# Designing a nanobody against a multiubiquitin domain-containing protein

A histidine on a target helix, touched by two tyrosines of the starting nanobody, marks this site on a multiubiquitin domain-containing protein from Actinomycetota. All structures and binding effects here are computed, and none is measured.

Target: MENEKPGKGNDKPGSPGGGNGPKPVTIFVNTIAHQVAKDDISYEDVVHLAYPEGHGGQNPGYTVLYERANGNKAGSLGPGQSVKAKDGMIFDVTPTNLS

Starting nanobody: QVQLVESGGGLVQAGGSLRLSCAASGRTSIILITGWFRQAPGKEREFVAAINLADGNTYYADSVKGRFTISRDNAKNTVYLQMNSLKPEDTAVYYCAAKVYISTTTPSPNPYYYWGQGTQVTVSS

Predicted starting complex, target first:
Amino acid sequence: MENEKPGKGNDKPGSPGGGNGPKPVTIFVNTIAHQVAKDDISYEDVVHLAYPEGHGGQNPGYTVLYERANGNKAGSLGPGQSVKAKDGMIFDVTPTNLS
Amino acid sequence: QVQLVESGGGLVQAGGSLRLSCAASGRTSIILITGWFRQAPGKEREFVAAINLADGNTYYADSVKGRFTISRDNAKNTVYLQMNSLKPEDTAVYYCAAKVYISTTTPSPNPYYYWGQGTQVTVSS
């Protein structure tokens, strides 16, 4: 008989200063979809998404290529670099140790 | 990249209340979800509550529903856990944690990648 509803969060519609929260977009990393904030995404973030358990050991470097950035541009990321995440961006991450 | 600092822990009698804070710094705009976890001695860390920072939706473990409330102040980059009607079984180190991505195709839960150092909550009978 008890009617228990899970509470909504404490945020109220129309509160002043609203809209500071993240805006999620979908990106693809090695064909796997992820939601990330519409903000800069770094080489390190993308590598972590591609290889969450295989980070740093025998393969310390990765080639990170992207396409469908702003203006439908393509490019690459190296360590310490970032690019603005855009809905539908595609990342290709491969280890660079070619021996 | 992201640092999380908990505050507000302490000693409180059963039936009492505490409010925990999780202040984020660094690249806070990338945080999608902030959650609270707790770990009592000899037990595994367990989920307590989480809030989605984009849509404001909240999630609670059954053991805390109706007693705890998670909330956020996005302008201050801070998430709160209001803990009411505290019980001795709520005694634990409380950690805040953040997710910066959500994978829709992963068969396992998406991990929280950033963690605070923890704040002790002790509820005496």

That histidine is His48. The nanobody's CDR3 loop also meets the target's Leu49 and Gln35, while CDR1 and CDR2 converge on target Pro22. Numbering is sequential along each chain, with no antibody scheme. Each round makes swaps in the parent sequence, the best nanobody so far.

## Ser103→Asn/Tyr114→Arg

What follows from adding an amide and a positive charge to CDR3?

Prediction: Binding is much weaker. Ser103 only grazes target Ala33 and His34, and Tyr114 has no lasting partner. The variant yields no reliable pose, so contacts cannot explain the loss.

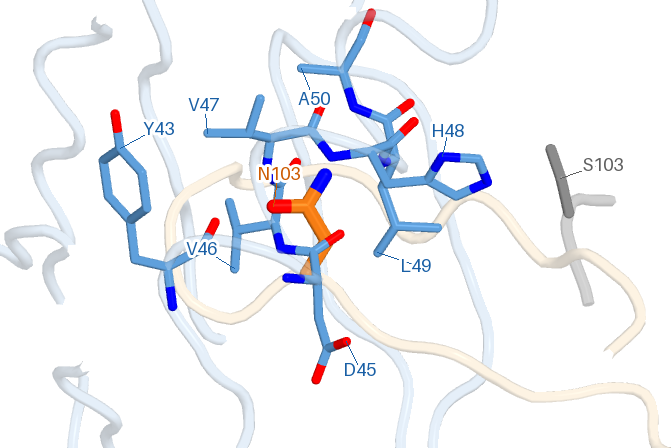
Ser103→Asn laid onto the parent's pose, with the old side chain gray, the new one orange and target residues, including His48 and Leu49, blue. These views use one predicted model apiece and draw its polar contacts as dashes; the text goes by what most predictions agree on, which may be fewer bonds.

## Leu32→Met/Pro111→Tyr

How do a flexible CDR1 side chain and another CDR3 aromatic fare?

Prediction: The pair outperforms the parent in silico and replaces it. Met32 keeps leucine's contacts with target Pro22, Gln35, Val36 and Ala37 and adds Pro24. Tyr111 reaches target Pro52, where proline had no steady partner. The pose shifts, bringing Asn110 to target His48 and Glu53. Wider nonpolar packing may help, but neither swap is isolated.

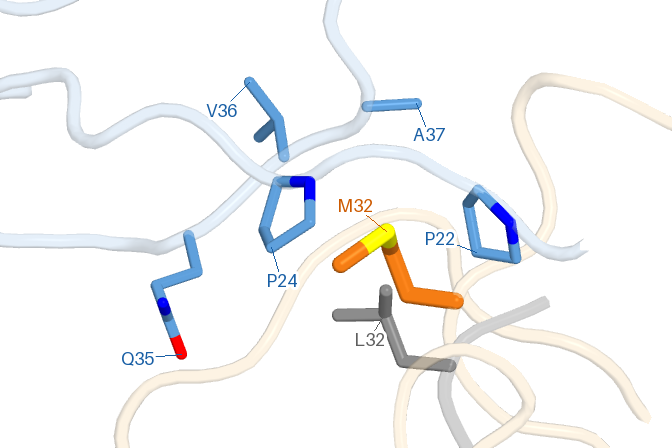
Leu32→Met with target Pro22, Pro24 and Val36.

## Tyr101→Phe/Tyr112→Asn

Can CDR3 spare a hydroxyl and a ring?

Prediction: The pair is very harmful. Phe101 still rests on target Leu49, but Asn112 loses tyrosine's faint touch on target His48. In the shifted pose, hydrogen bonds from Ser103 to target His34 and from Asn110 to His48 disappear, suggesting a disturbed loop.

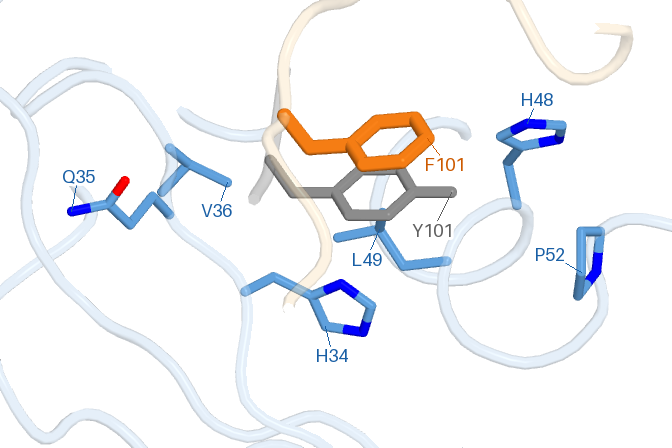
Tyr101→Phe with target His34 and Leu49.

## Tyr101→Val/Ile102→Arg

What about a small hydrophobe beside a long, charged residue?

Prediction: Binding weakens sharply. Val101 adds target His34 to its Leu49 contact, and Arg102 keeps the backbone hydrogen bond to target Gln35. The pose moves, however, and Ser103 leaves His34 while Met32 leaves Gln35. Either swap could be responsible.

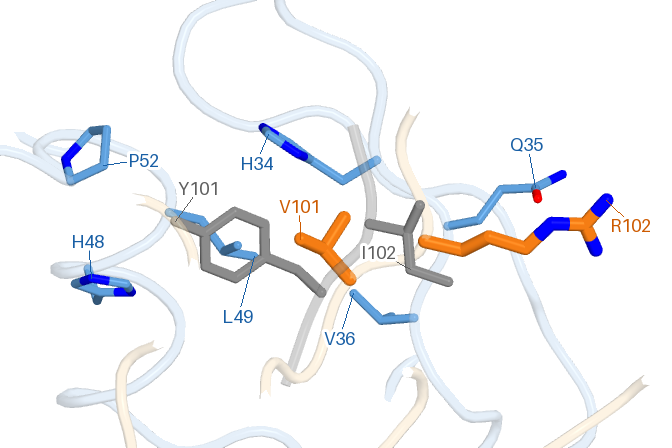
Tyr101→Val/Ile102→Arg with target His34, Gln35 and Leu49.

## Leu53→Ile

Does side-chain branching matter in CDR2?

Prediction: The variant underperforms in silico. Both isomers lie against target Pro22, so the contacts leave the loss unexplained, although the pose shifts.

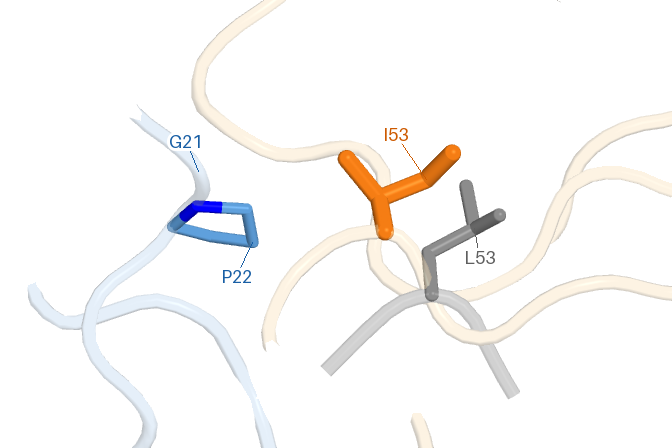
Leu53→Ile with target Gly21 and Pro22.

## Tyr101→His

How does a smaller, polar ring do in CDR3?

Prediction: Binding is weaker. His101 keeps target Leu49 and gains a hydrogen bond to target His34, but Ser103 loses its own bond to His34 and Met32 slips off target Gln35. The new bond apparently comes at a cost.

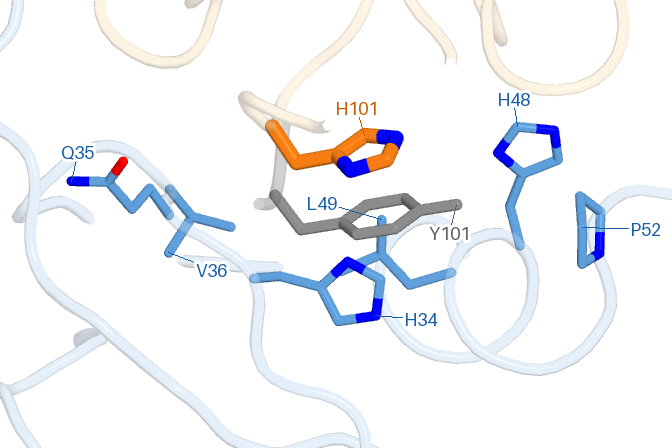
Tyr101→His with target His34 and Leu49.

## Ser103→Asp/Tyr112→Met

What do an acid and a methionine do to CDR3?

Prediction: Binding falls far below the parent's. Asp103 merely brushes target Ala33 and His34, forfeiting serine's hydrogen bond, and Met112 has no steady partner. The shifted pose also breaks bonds from Asn110 to target His48 and from Tyr114 to target Asp45.

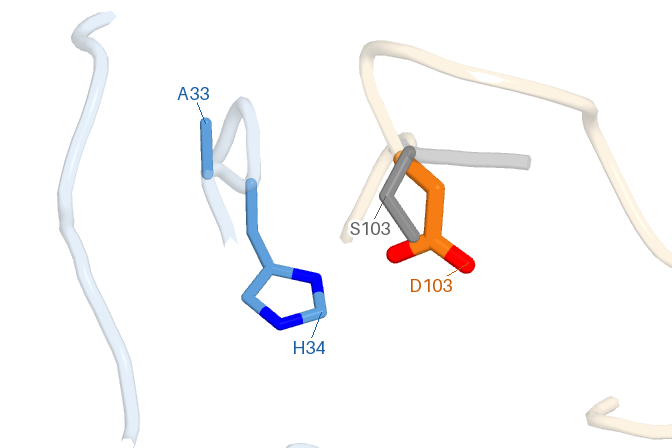
Ser103→Asp with target Ala33 and His34.

## Asp55→Gln/Tyr101→Leu

What if CDR2 loses a charge and CDR3 a ring?

Prediction: The variant underperforms badly in silico. In the parent, Asp55 skims target Pro6 and Tyr101 leans on target Leu49. No dependable pose emerges afterwards, leaving the cause open.

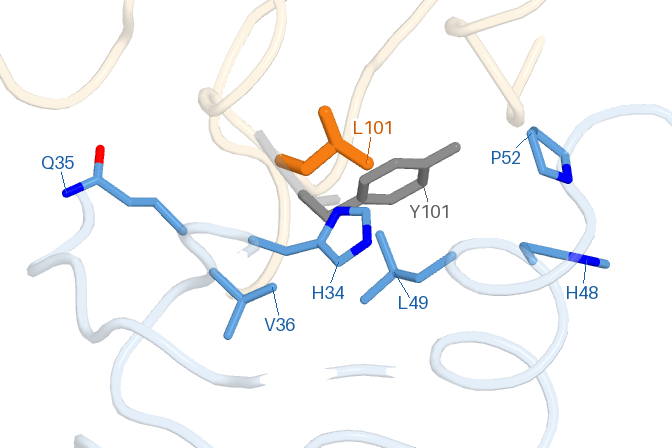
Tyr101→Leu with target His34 and Leu49.

## Asn110→Ser

Does a shorter polar residue matter here in CDR3?

Prediction: The swap is harmless, but the parent stays. Ser110 adds a hydrogen bond to target Glu53 and preserves the backbone bond to target His48, which needs no particular side chain.

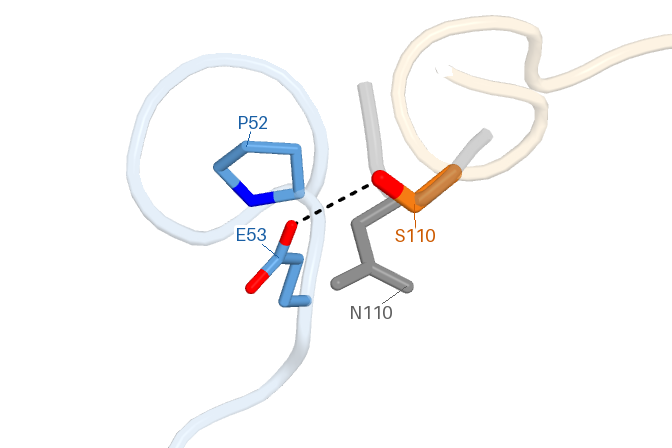
Asn110→Ser with target Pro52 and Glu53.

## Tyr101→Trp/Ile102→Val

How does CDR3 take a larger ring with a smaller neighbor?

Prediction: Binding is about the same, and the parent is retained. Trp101 spreads from target Leu49 onto His34 and His48, while Val102 keeps the backbone bond to target Gln35. Extra contact brings no net gain.

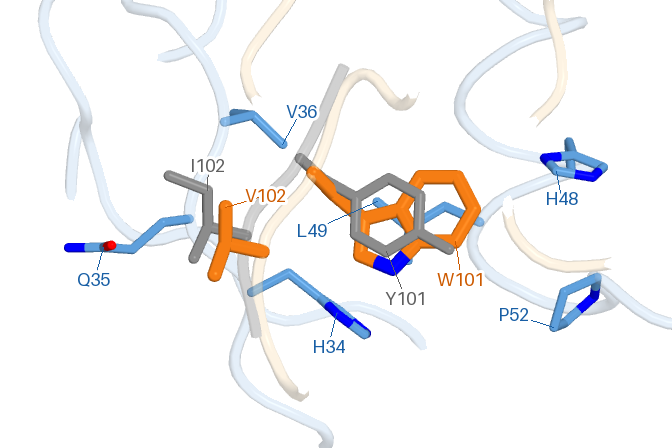
Tyr101→Trp/Ile102→Val with target His34, Gln35, His48 and Leu49.

## Tyr101→Thr

What happens with a compact, hydroxyl-bearing residue?

Prediction: Binding is stronger, and this becomes the parent sequence. Thr101 holds target Leu49 and hydrogen-bonds to target His34, as Ser103 gives up its bond there. Val100 also reaches Leu49, and Arg27 moves its salt bridge from target Asp39 to Asp45. Histidine bonded to His34 too, so threonine's advantage may lie in combining that bond with small size.

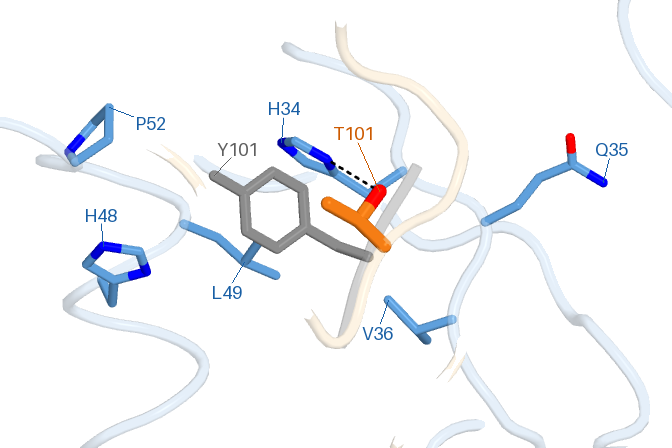
Tyr101→Thr with target His34 and Leu49.

## Leu53→Phe

What does an aromatic ring do in CDR2?

Prediction: The swap is neutral and is not kept. Phe53 covers target Pro22 as leucine does, in a shifted pose, and finds no additional partner.

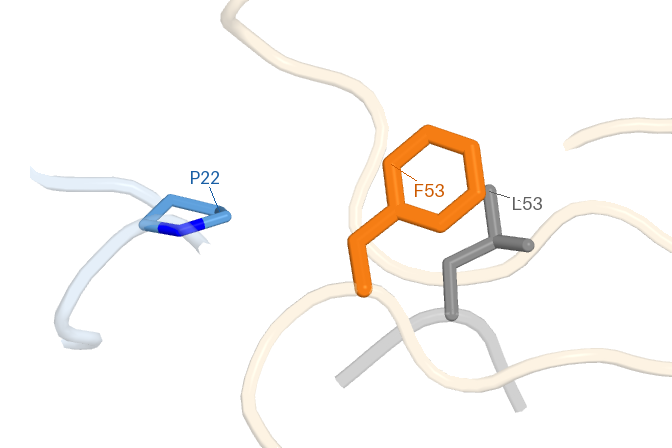
Leu53→Phe with target Pro22.

## Thr105→Glu/Asn110→Ser

How do an acid and a serine fare together in CDR3?

Prediction: Binding is essentially unchanged, so the parent stands. Position 105 has no steady partner either way. Although the pose shifts, Ser110 makes the same bonds to target His48 and Glu53 that asparagine does in this parent.

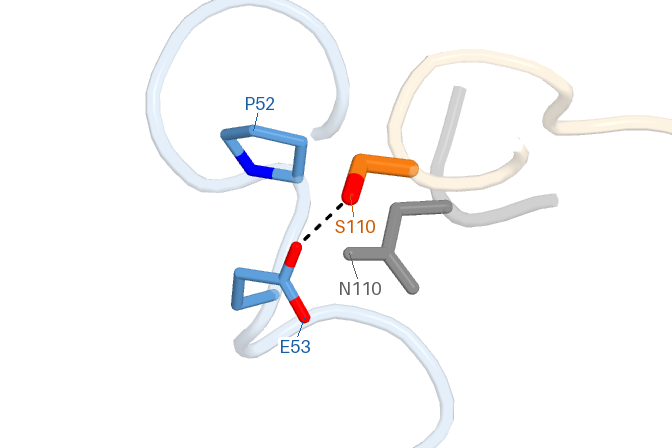
Asn110→Ser with target Pro52 and Glu53.

## Ile102→Trp/Tyr112→Asp

What comes of adding bulk and charge to CDR3?

Prediction: The combination is severely harmful. Ile102 normally pairs its backbone with target Gln35, and Tyr112 grazes target His48, but the variant has no trustworthy pose. Every Tyr112 replacement so far accompanies a large loss, perhaps because it supports the loop, though none is tested alone.

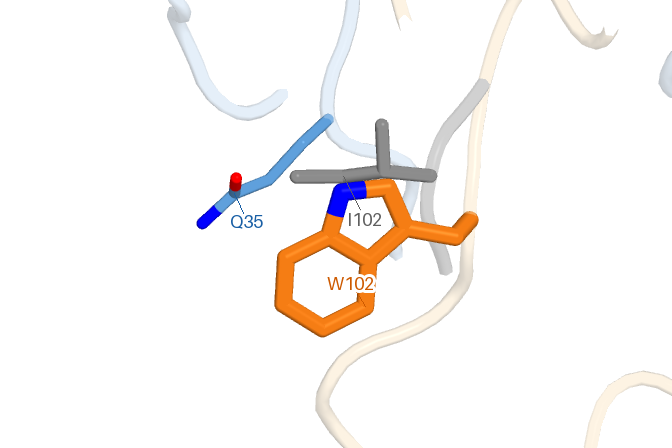
Ile102→Trp with target Gln35.

## Met32→Phe/Asp55→Tyr

How do new aromatics in CDR1 and CDR2 perform?

Prediction: Binding is far weaker. Phe32 keeps methionine's partners and adds target Gln35, while Tyr55 just reaches target Asn3 and Pro24. The pose shifts, Thr101 loses its packing on target His34, and Arg27 returns from target Asp45 to Asp39. The added bulk may unseat neighboring contacts.

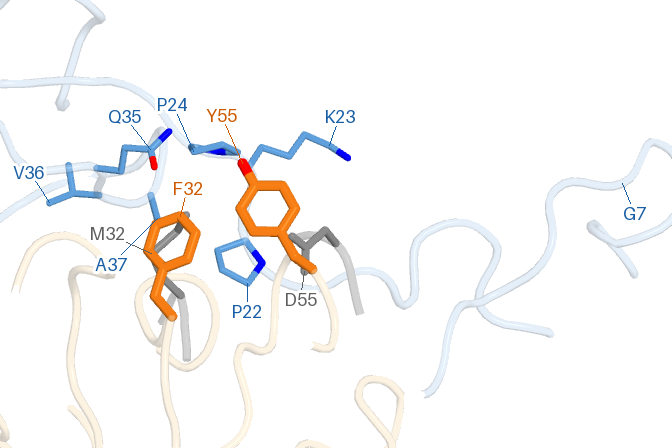
Met32→Phe/Asp55→Tyr with target Pro22, Pro24 and Val36.

## Tyr113→Asp

What does an acid do where CDR3 meets the helix?

Prediction: The swap is harmful. Tyr113 lies against target Glu44 and His48. Asp113 hydrogen-bonds to His48 but sits near target Asp45, which loses its salt bridge with Arg27. Repulsion between like charges is a plausible cause.

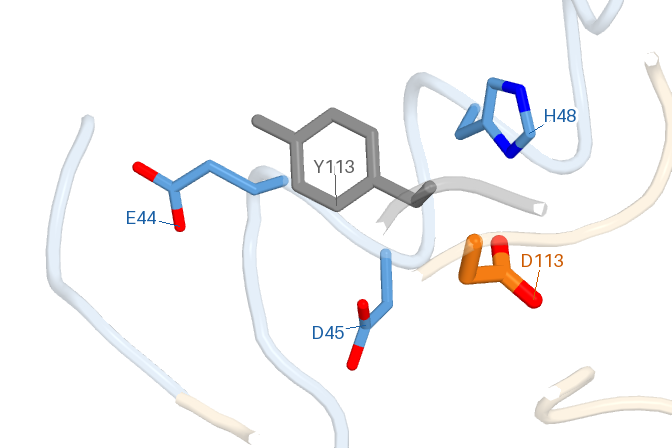
Tyr113→Asp with target Glu44, Asp45 and His48.

## Pro109→Glu/Tyr113→Leu

What about leucine there, with an acid elsewhere in CDR3?

Prediction: The pair is helpful and joins the parent sequence. Leu113 keeps target His48, leaves Glu44 and brings no charge near Asp45. Position 109 has no steady partner before or after. Thr101 gains a bond to the target's Gln35 backbone, but the previous two variants did too, so contacts do not settle the cause.

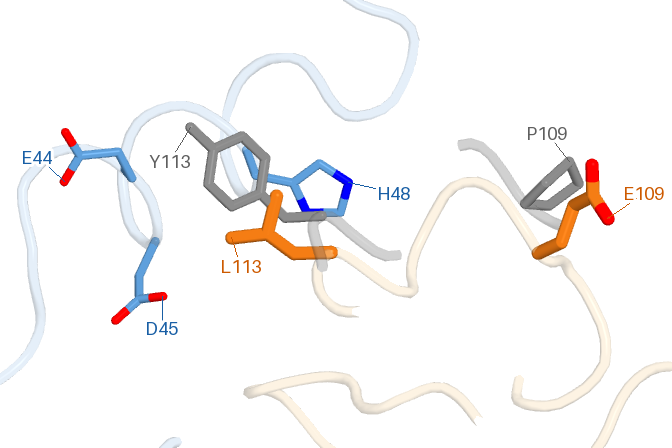
Pro109→Glu/Tyr113→Leu with target Glu44, Asp45 and His48.

## Thr101→Val/Pro107→Asn

What if CDR3 gives up a hydroxyl and a proline?

Prediction: Binding drops steeply. Val101 still touches target His34 and Leu49 but lacks threonine's hydrogen bonds to His34 and the target's Gln35 backbone. Asn107 loses a faint contact with target Glu4, and Arg27's salt bridge breaks. The missing hydroxyl is a likely factor, though removing proline could also loosen the loop.

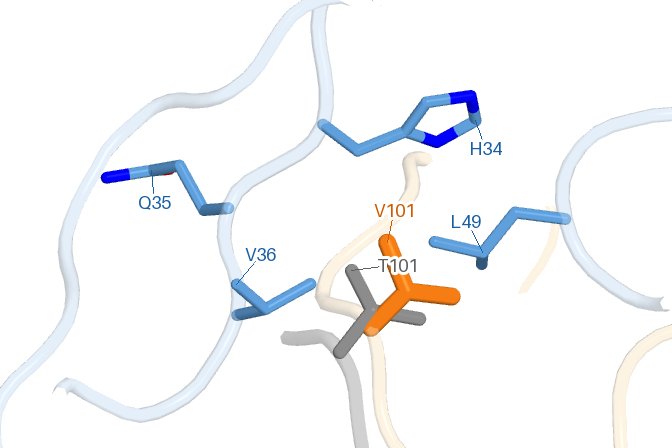
Thr101→Val with target His34, Gln35 and Leu49.

## Ile31→Leu/Tyr59→Thr

How do a CDR1 isomer and a smaller CDR2 residue fare?

Prediction: The variant underperforms in silico. Leu31, like isoleucine, hardly reaches target Pro22, while Thr59 loses tyrosine's contact with target Pro6. The pose shifts and Thr101's bond to the target's Gln35 backbone goes. Losing the ring against proline may contribute.

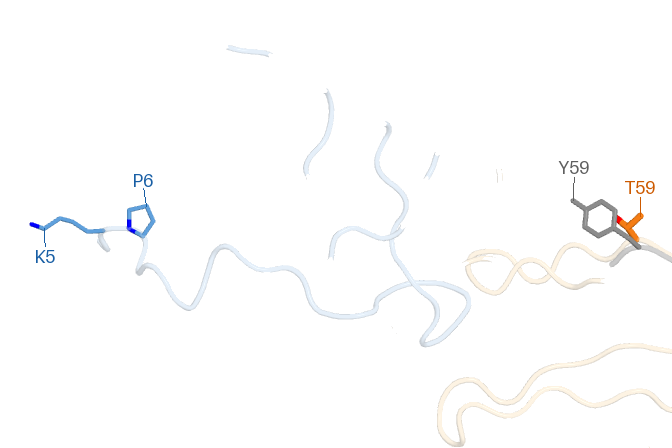
Tyr59→Thr with target Lys5 and Pro6.

## The resulting design

The best design carries Leu32→Met/Tyr101→Thr/Pro109→Glu/Pro111→Tyr/Tyr113→Leu. It far outperforms the starting nanobody in silico, with a confidently modelled interface.

Final nanobody: QVQLVESGGGLVQAGGSLRLSCAASGRTSIIMITGWFRQAPGKEREFVAAINLADGNTYYADSVKGRFTISRDNAKNTVYLQMNSLKPEDTAVYYCAAKVTISTTTPSENYYLYWGQGTQVTVSS

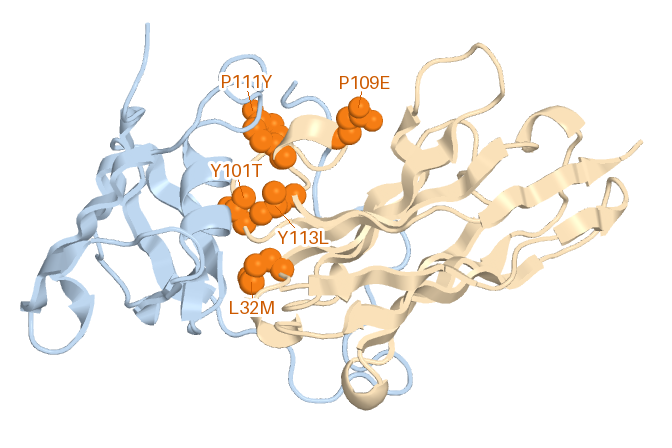
The whole complex, with the target pale blue, the nanobody pale orange and changed side chains as orange spheres.

## What does this target want from a binder?

The predictions favor a CDR3 that grips both the target's His34–Gln35 strand and its His48–Leu49 helix. Small, polar Thr101 bridges them and is the only gain isolated by a single swap. Ile102 supplies a backbone bond, and Ser103 adds a compact contact beside it. Along the helix, the favored design has nonpolar Val100 and Leu113, a backbone bond from position 110, and Arg27 and Tyr114 engaging target Asp45.

The target's prolines appear to suit nonpolar partners: Met32 at Pro22 and Pro24, leucine or phenylalanine at nanobody position 53 against Pro22, Tyr59 at Pro6 and Tyr111 at Pro52.

The predictions disfavor aspartate at nanobody position 113, isoleucine at 53 and histidine at 101. With less certainty, because the swaps come in pairs, they also argue against replacing Ser103 or Tyr112, enlarging Ile102, or putting valine, leucine or phenylalanine at 101.